Maturing a nanobody against a DUF7683 domain-containing protein, step by step

The target is a DUF7683 domain-containing protein from Sulfurospirillum halorespirans, and the sequence shown may be only one domain of it. The binder is a nanobody. Residues of both are numbered sequentially along the chains below, not by an antibody scheme.

Target sequence: MNMIIYEIECYEKKSDKYVKSISLPNNGDKFYRNFLNIEDNNLPMYGIEITPEIQKKFKMELNIDIDINKYYCIFAELSQ
Starting nanobody: QVQLVESGGGLVQAGGSLRLSCAASGAIDDNYAMTWFRQAPGKEREFVAAVLFINDRTTYLPSVKGRFTISRDNAKNTVYLQMSSLKPEDTAVYYCGGLPGGIPMIPSRIRYWGQGTQVTVSS

Modelled complex:
């Protein structure tokens, strides 16, 4: 089954070991490309680093807290 | 140490199908991701697909989504790339990569690489 999900994946900064995921609203590929300012439709929507600027945008616009001081965090569009 | 061996490449007509295999030897745990990259002559390695071992979720290069399927058989430590509706632009050397956790999209982050297998799609 090819359901699309969106999440923030959090990893340990030293080891790159996976720690947890934060679920994101199912707002769709177009929404998140615009939200993350990713205009090239040929770029995969996986592995996009959550920078301080992106962290603030998630807090301000979606009320989602992402701890980028503790973790290395990425945006992920995944098939399930 | 982990060793990766790709197989299944070859020459196929446009519209055809191939199944690539990546057999892993060595210790692989649930934090691993395995990935497929490809490299056409004169181009950089391009991410194609990845599977996350922790939850078996997958991600794909948009241009192959719906045509390629990555899967794994954890009993054999093998990852597959089923390619269908192949196009001449899919012609490349396909590389399997392994990463003990982390982001499988960046070639410099890949800990282990296979030798590559050639896929040629003729028109």

None of these nanobodies has been made or tested; every structure and every binding outcome here is computed.

The site on the target mixes greasy, aromatic and charged surface. Pro44 and Tyr46 lie in a loop, Tyr72, Ile74 and Leu78 in strands. Around them sit the acidic residues Glu7, Glu9 and Asp16. In the starting model, the nanobody's framework residues Phe47, Leu61 and Pro62 cover Pro44. Its CDR2 runs along Tyr46 and Leu78, with Arg57 pairing with Glu7. Its CDR3 places Ile103 against Tyr72 and Ile74, and Arg109 against Asp16.

Each variant below is compared with the baseline, meaning the best design so far. A change is carried forward only when the prediction improves.

The first variant puts valine in place of Gly102, in CDR3. The glycine shares a backbone-to-backbone hydrogen bond with target Asp16. Now, when it comes to valine at this position, binding to the target is predicted to stay about where it was, so the baseline keeps Gly102. Val102 only grazes Asp16, while the binder's Met105 picks up contact with target Gly47. That gain may offset the lost hydrogen bond.

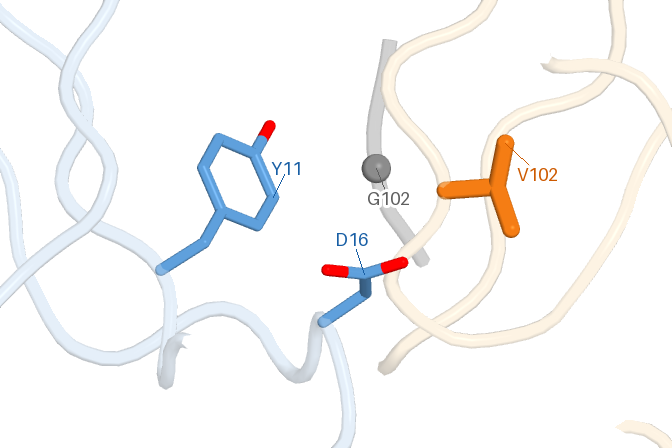
Valine in place of the binder's Gly102, with target residues Tyr11 and Asp16; the old side chain is gray, the new one orange and the target blue. Only one of the repeated predictions is pictured each time, with dashes for its possible hydrogen bonds; the description keeps to bonds found in a majority of the models.

The next variant makes three changes: tyrosine in place of Thr59, threonine in place of Ile103 and leucine in place of Pro104. Thr59 touches target Tyr46 and hydrogen-bonds to the backbone of Glu77; Ile103 covers Tyr72 and Ile74; Pro104 rests on Tyr46. For the three together, the model expects binding to fall, and the baseline stands. The model cannot place this variant reliably, so there are no new contacts to read. Threonine is more polar than isoleucine and may suit the greasy Tyr72 and Ile74 less well, but the changes are not separated.

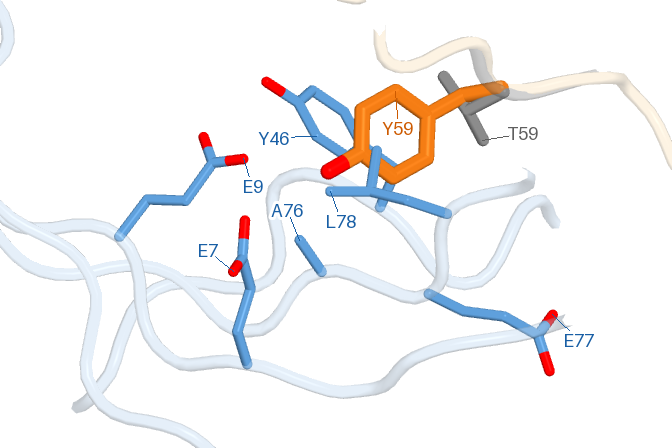
Tyrosine in place of the binder's Thr59, laid onto the earlier design's pose, near target residues Tyr46, Glu77 and Leu78.

Next comes isoleucine in place of Thr58, in CDR2, where the threonine pairs backbone to backbone with target Ser79. If isoleucine is engineered into this binder, the target is predicted to find it a nearly unchanged partner, and Thr58 stays. The whole pose shifts: Ile58 merely brushes Ser79 and Gln80, and Phe47 moves from Pro44 to Tyr46. Contacts are both won and lost, which may be why the result is level.

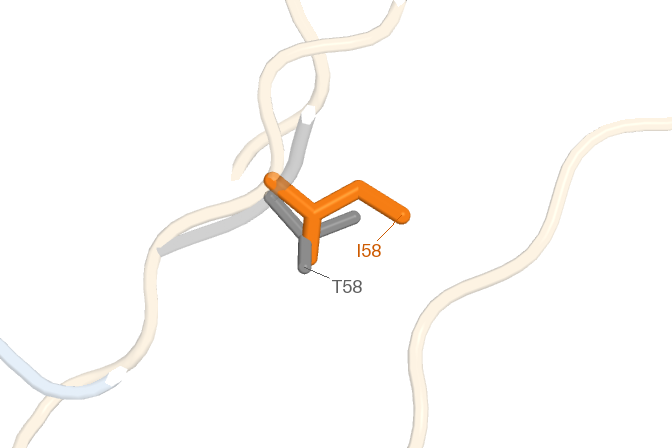
Isoleucine in place of the binder's Thr58, with the old binder laid onto the new pose; no target residue is close enough to be drawn.

Now glycine replaces Asn55, at the tip of CDR2, where the asparagine has no steady contact with the target. Following this change, the binder is predicted to bind the target more tightly, and Gly55 joins the baseline. The glycine itself only skims target Gln80. The gains lie in CDR3, where Ile103 reaches Asp16, Met105 reaches Gly47 and Ile106 reaches Tyr72. Perhaps the smaller residue lets the binder settle more closely.

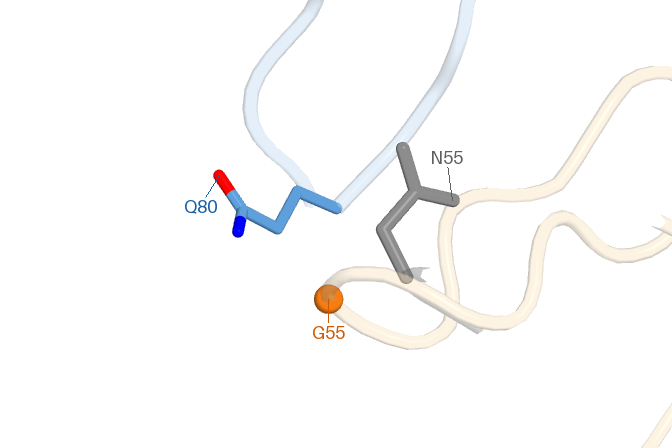
Glycine in place of the binder's Asn55, beside target residue Gln80.

The following variant sets arginine in place of Leu52, a CDR2 residue lying against target Tyr46 and Leu78. Arginine here likely disfavors complex formation, according to the model, and Leu52 is kept. Yet Arg52 forms salt bridges with Glu7 and Glu9 and a hydrogen bond to Ser21. Meanwhile, Met105 loses Gly47 and Ile106 loses Tyr72. New charge pairing may not repay that lost packing.

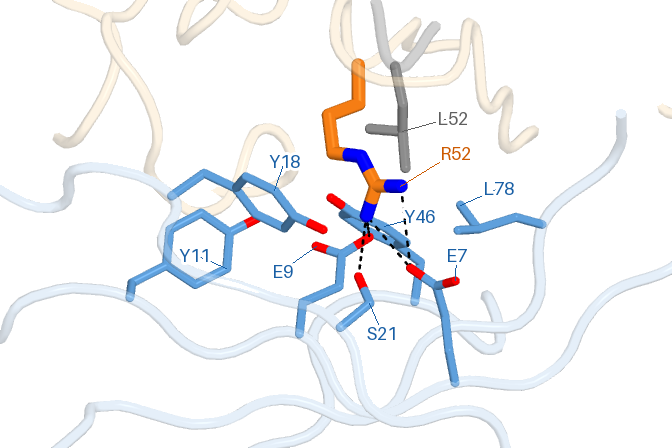
Arginine in place of the binder's Leu52, among target residues Glu7, Glu9, Tyr18, Ser21 and Leu78.

Three changes come next: methionine in place of Leu52, asparagine in place of Thr58 and tyrosine in place of Gly101. Leu52 and Thr58 hold the contacts already described, and Gly101 skims Ser15 and Asp16. The entry for this trio lists its predicted effect on binding as unfavorable, and none is carried forward. Met52 and Asn58 keep their predecessors' contacts, but Tyr101 finds no steady one. The pose shifts, and contacts from Thr59, Pro62 and Ile103 are lost. A bulky tyrosine may fit poorly where glycine sat, though this variant cannot prove it.

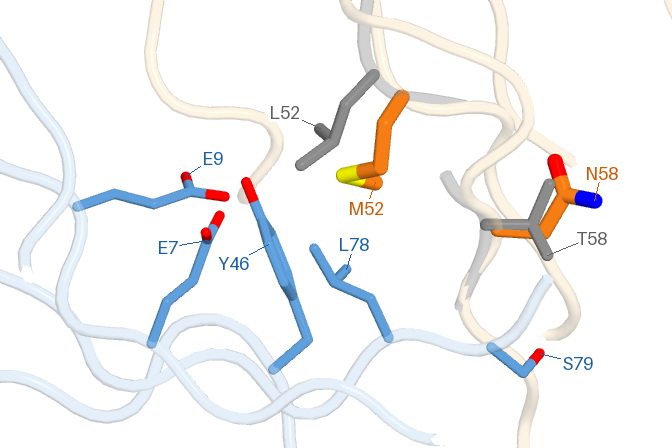
Methionine in place of the binder's Leu52 and asparagine in place of Thr58, near target residues Tyr46, Leu78 and Ser79.

Phenylalanine in place of Gly101 is then tried alone, at the same spot beside Ser15 and Asp16. Now, when it comes to this change, binding to the target is predicted to get much worse, so Gly101 remains. No reliable pose emerges, leaving no contacts to interpret. The size of the aromatic ring is a likely culprit.

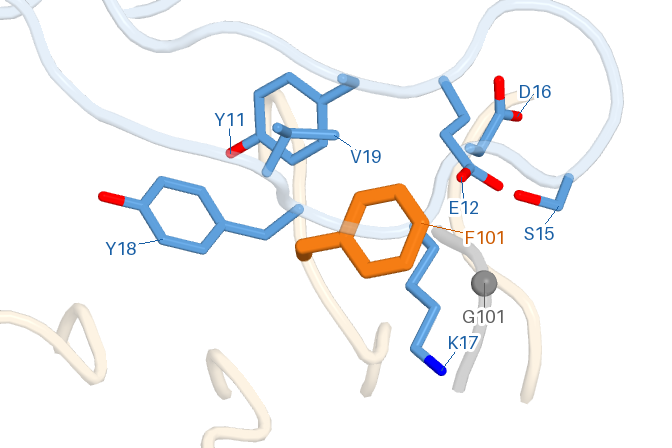
Phenylalanine in place of the binder's Gly101, laid onto the earlier design's pose, near target residues Ser15, Asp16 and Tyr18.

Arginine in place of Leu52 now returns with two companions: glycine in place of Met105 and lysine in place of Arg109. Met105 covers target Pro44, Tyr46 and Gly47, and Arg109 pairs with Asp16. For this combination, the model expects binding to rise, and all three changes enter the baseline. Arg52 pairs with Glu9 and hydrogen-bonds to Tyr11, Gly105 barely meets Tyr46, and Lys109 lies on Tyr72. Ile106 gains Gly47. Arginine's charge suits Glu9, but it did not help alone, so the benefit belongs to the set.

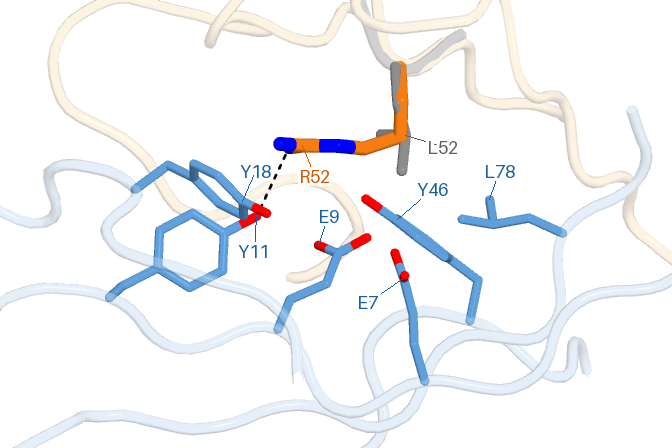
Arginine in place of the binder's Leu52, near target residues Glu9, Tyr11, Tyr18 and Leu78.

Position 102 comes up again, with leucine in place of Gly102, which now lightly touches Tyr11 and Asp16. If leucine is engineered into this binder, the target is predicted to find it a looser partner, and the glycine stays. Leu102 makes the same light contacts, so they do not explain the drop.

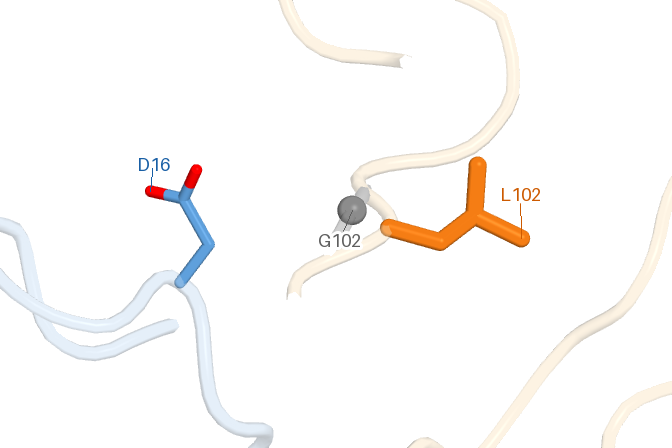
Leucine in place of the binder's Gly102, beside target residue Asp16.

Another CDR3 trio follows: alanine in place of Pro104, lysine in place of Ile106 and alanine in place of Lys109. Pro104 rests on Tyr11 and Tyr46, Ile106 on Gly47, Tyr72 and Ile74, and Lys109 on Tyr72. Following these changes, the binder is predicted to bind the target far less tightly, and none is kept. Ala104 just grazes Tyr46, Lys106 pairs with Glu49, and Ala109 makes no steady contact. Trading greasy cover of Tyr72 and Ile74 for a charge may be costly, but the trio's effects are not separated.

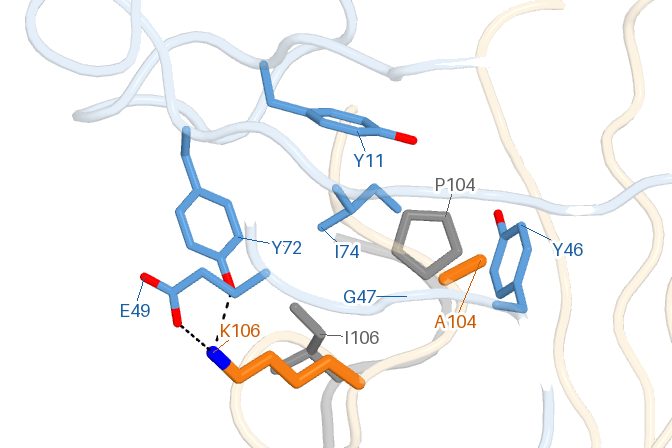
Lysine in place of the binder's Ile106 and alanine in place of Pro104, near target residues Tyr46, Glu49, Tyr72 and Ile74.

Next, asparagine in place of Gly55 restores the starting residue where glycine skims Gln80. Asparagine likely disfavors complex formation, the model predicts, and Gly55 stays. Asn55 has no steady contact, and Pro62 loses Asn41, although Lys65 gains a salt bridge with Glu77. Glycine is thus preferred in both comparisons, perhaps for its small size.

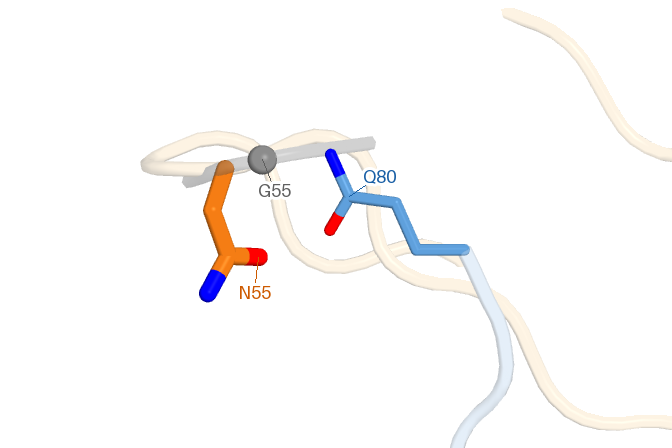
Asparagine in place of the binder's Gly55, beside target residue Gln80.

Valine in place of Ala50 comes next, in CDR2, where the alanine touches target Tyr46. The entry for this change lists its predicted effect on binding as favorable, and Val50 joins the baseline. It still meets Tyr46, and Arg57 gains a hydrogen bond to Gln80, while Thr59 and Pro62 each lose a contact. Valine's larger greasy surface probably suits the tyrosine ring.

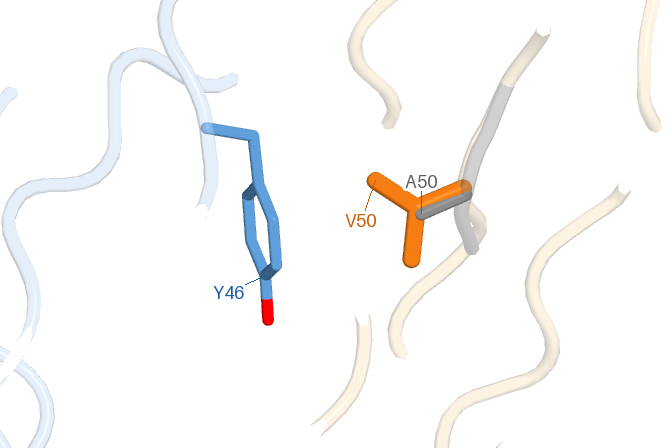
Valine in place of the binder's Ala50, against target residue Tyr46.

Three CDR3 changes follow: glycine in place of Leu99, leucine in place of Ile103 and alanine in place of Pro104. Leu99 has no steady target contact, Ile103 meets Tyr11, Asp16, Tyr72 and Ile74, and Pro104 covers Tyr11 and Tyr46. Now, when it comes to this trio, binding to the target is predicted to get better, and all three are carried forward. Leu103 keeps every contact of Ile103, while Ala104 only brushes Tyr46. The backbones of Gly101 and Gly102 gain hydrogen bonds to Tyr46 and Glu9. A slightly resettled loop may explain the gain, but no single change can claim it.

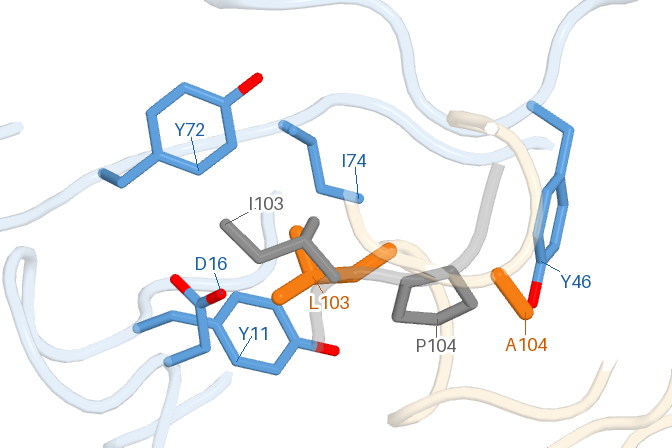
Leucine in place of the binder's Ile103 and alanine in place of Pro104, near target residues Tyr11, Tyr46, Tyr72 and Ile74.

Isoleucine in place of Val50 then adds size at the position facing Tyr46. For this change, the model expects binding to fall sharply, and Val50 remains. Ile50 still touches Tyr46, but Arg57 loses Ser79 and the Gly101 backbone loses its hydrogen bond to Tyr46. The extra bulk may be too much here.

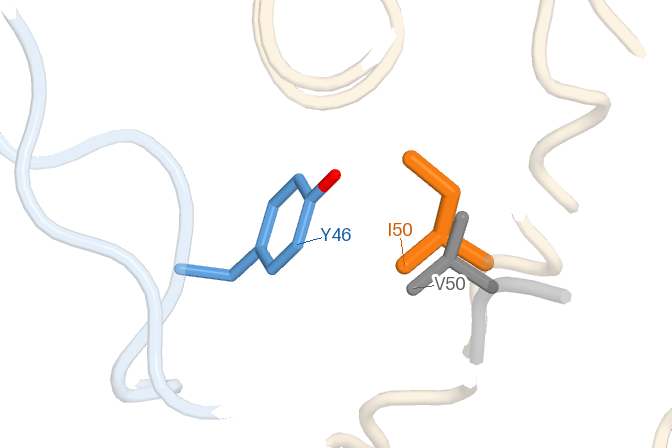
Isoleucine in place of the binder's Val50, against target residue Tyr46.

Serine in place of Arg111 tests the end of CDR3, where the arginine hydrogen-bonds to the backbone of Ser15 and pairs with Asp16. If serine is engineered into this binder, the target is predicted to find it much the same partner, and Arg111 is retained. Ser111 makes no steady contact. Lys109 also pairs with Asp16 in the baseline, which may cushion the loss.

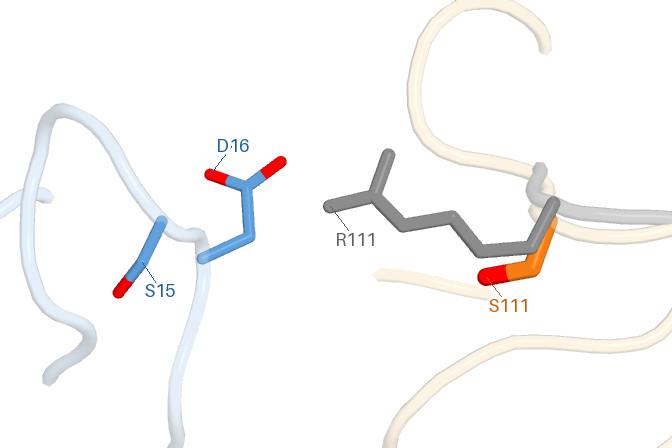
Serine in place of the binder's Arg111, near target residues Ser15 and Asp16.

The last variant combines aspartate in place of Asn31, alanine in place of Val50 and alanine in place of Lys109. Asn31 grazes Tyr18, Val50 meets Tyr46, and Lys109 touches Tyr72 and pairs with Asp16. Following these changes, the binder is predicted to bind the target less tightly, and none is adopted. Asp31 and Ala50 keep their predecessors' contacts, but Ala109 has none that is steady. Losing lysine's charge opposite Asp16 may contribute.

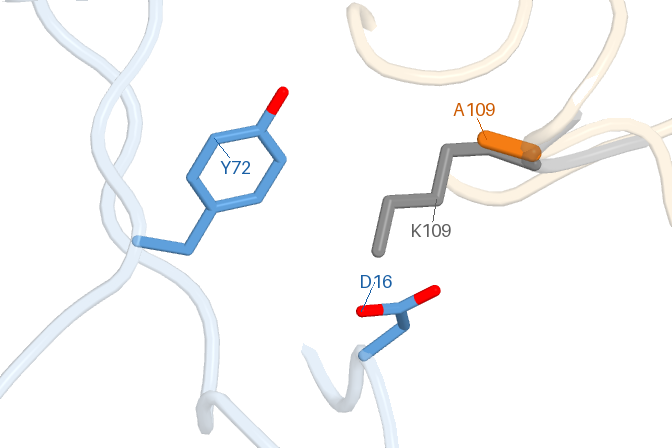
Alanine in place of the binder's Lys109, near target residues Asp16 and Tyr72.

The best design overall is therefore the one reached with Gly99, Leu103 and Ala104, which also carries Val50, Arg52, Gly55, Gly105 and Lys109. It is predicted to bind far better than the starting nanobody.

Final nanobody: QVQLVESGGGLVQAGGSLRLSCAASGAIDDNYAMTWFRQAPGKEREFVAVVRFIGDRTTYLPSVKGRFTISRDNAKNTVYLQMSSLKPEDTAVYYCGGGPGGLAGIPSKIRYWGQGTQVTVSS

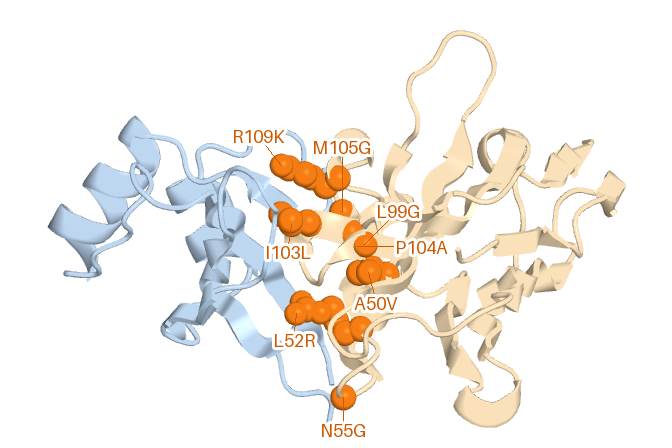
The whole final complex, with the target pale blue, the binder pale orange and the side chains that differ from the start shown as orange spheres.

What does this target want from a binder? The predictions favor greasy framework residues, Phe47, Leu61 and Pro62, over Pro44 and its neighbors, though none of these was varied. At position 50, facing Tyr46, they favor valine: alanine looks too small and isoleucine too large. At position 55 they favor glycine over asparagine.

In CDR3, they favor greasy side chains at 103 and 106 against Tyr72; threonine and lysine there appeared only in weaker combinations. They favor glycine at 101, where large aromatic rings are best avoided. At 102 glycine is the safe choice, since valine was neutral and leucine worse.

For the acidic residues, positive charge is the natural match, with limits. Arg52 faces Glu9 in the final design, yet it helped only alongside Gly105 and Lys109. Lys109 pairs with Asp16, and both variants that replaced it with alanine lost ground, always with other changes present. Arg111 pairs there too but seems dispensable. The broader lesson is to match charge with charge without giving up the greasy packing around it, and to judge a change again when its surroundings change.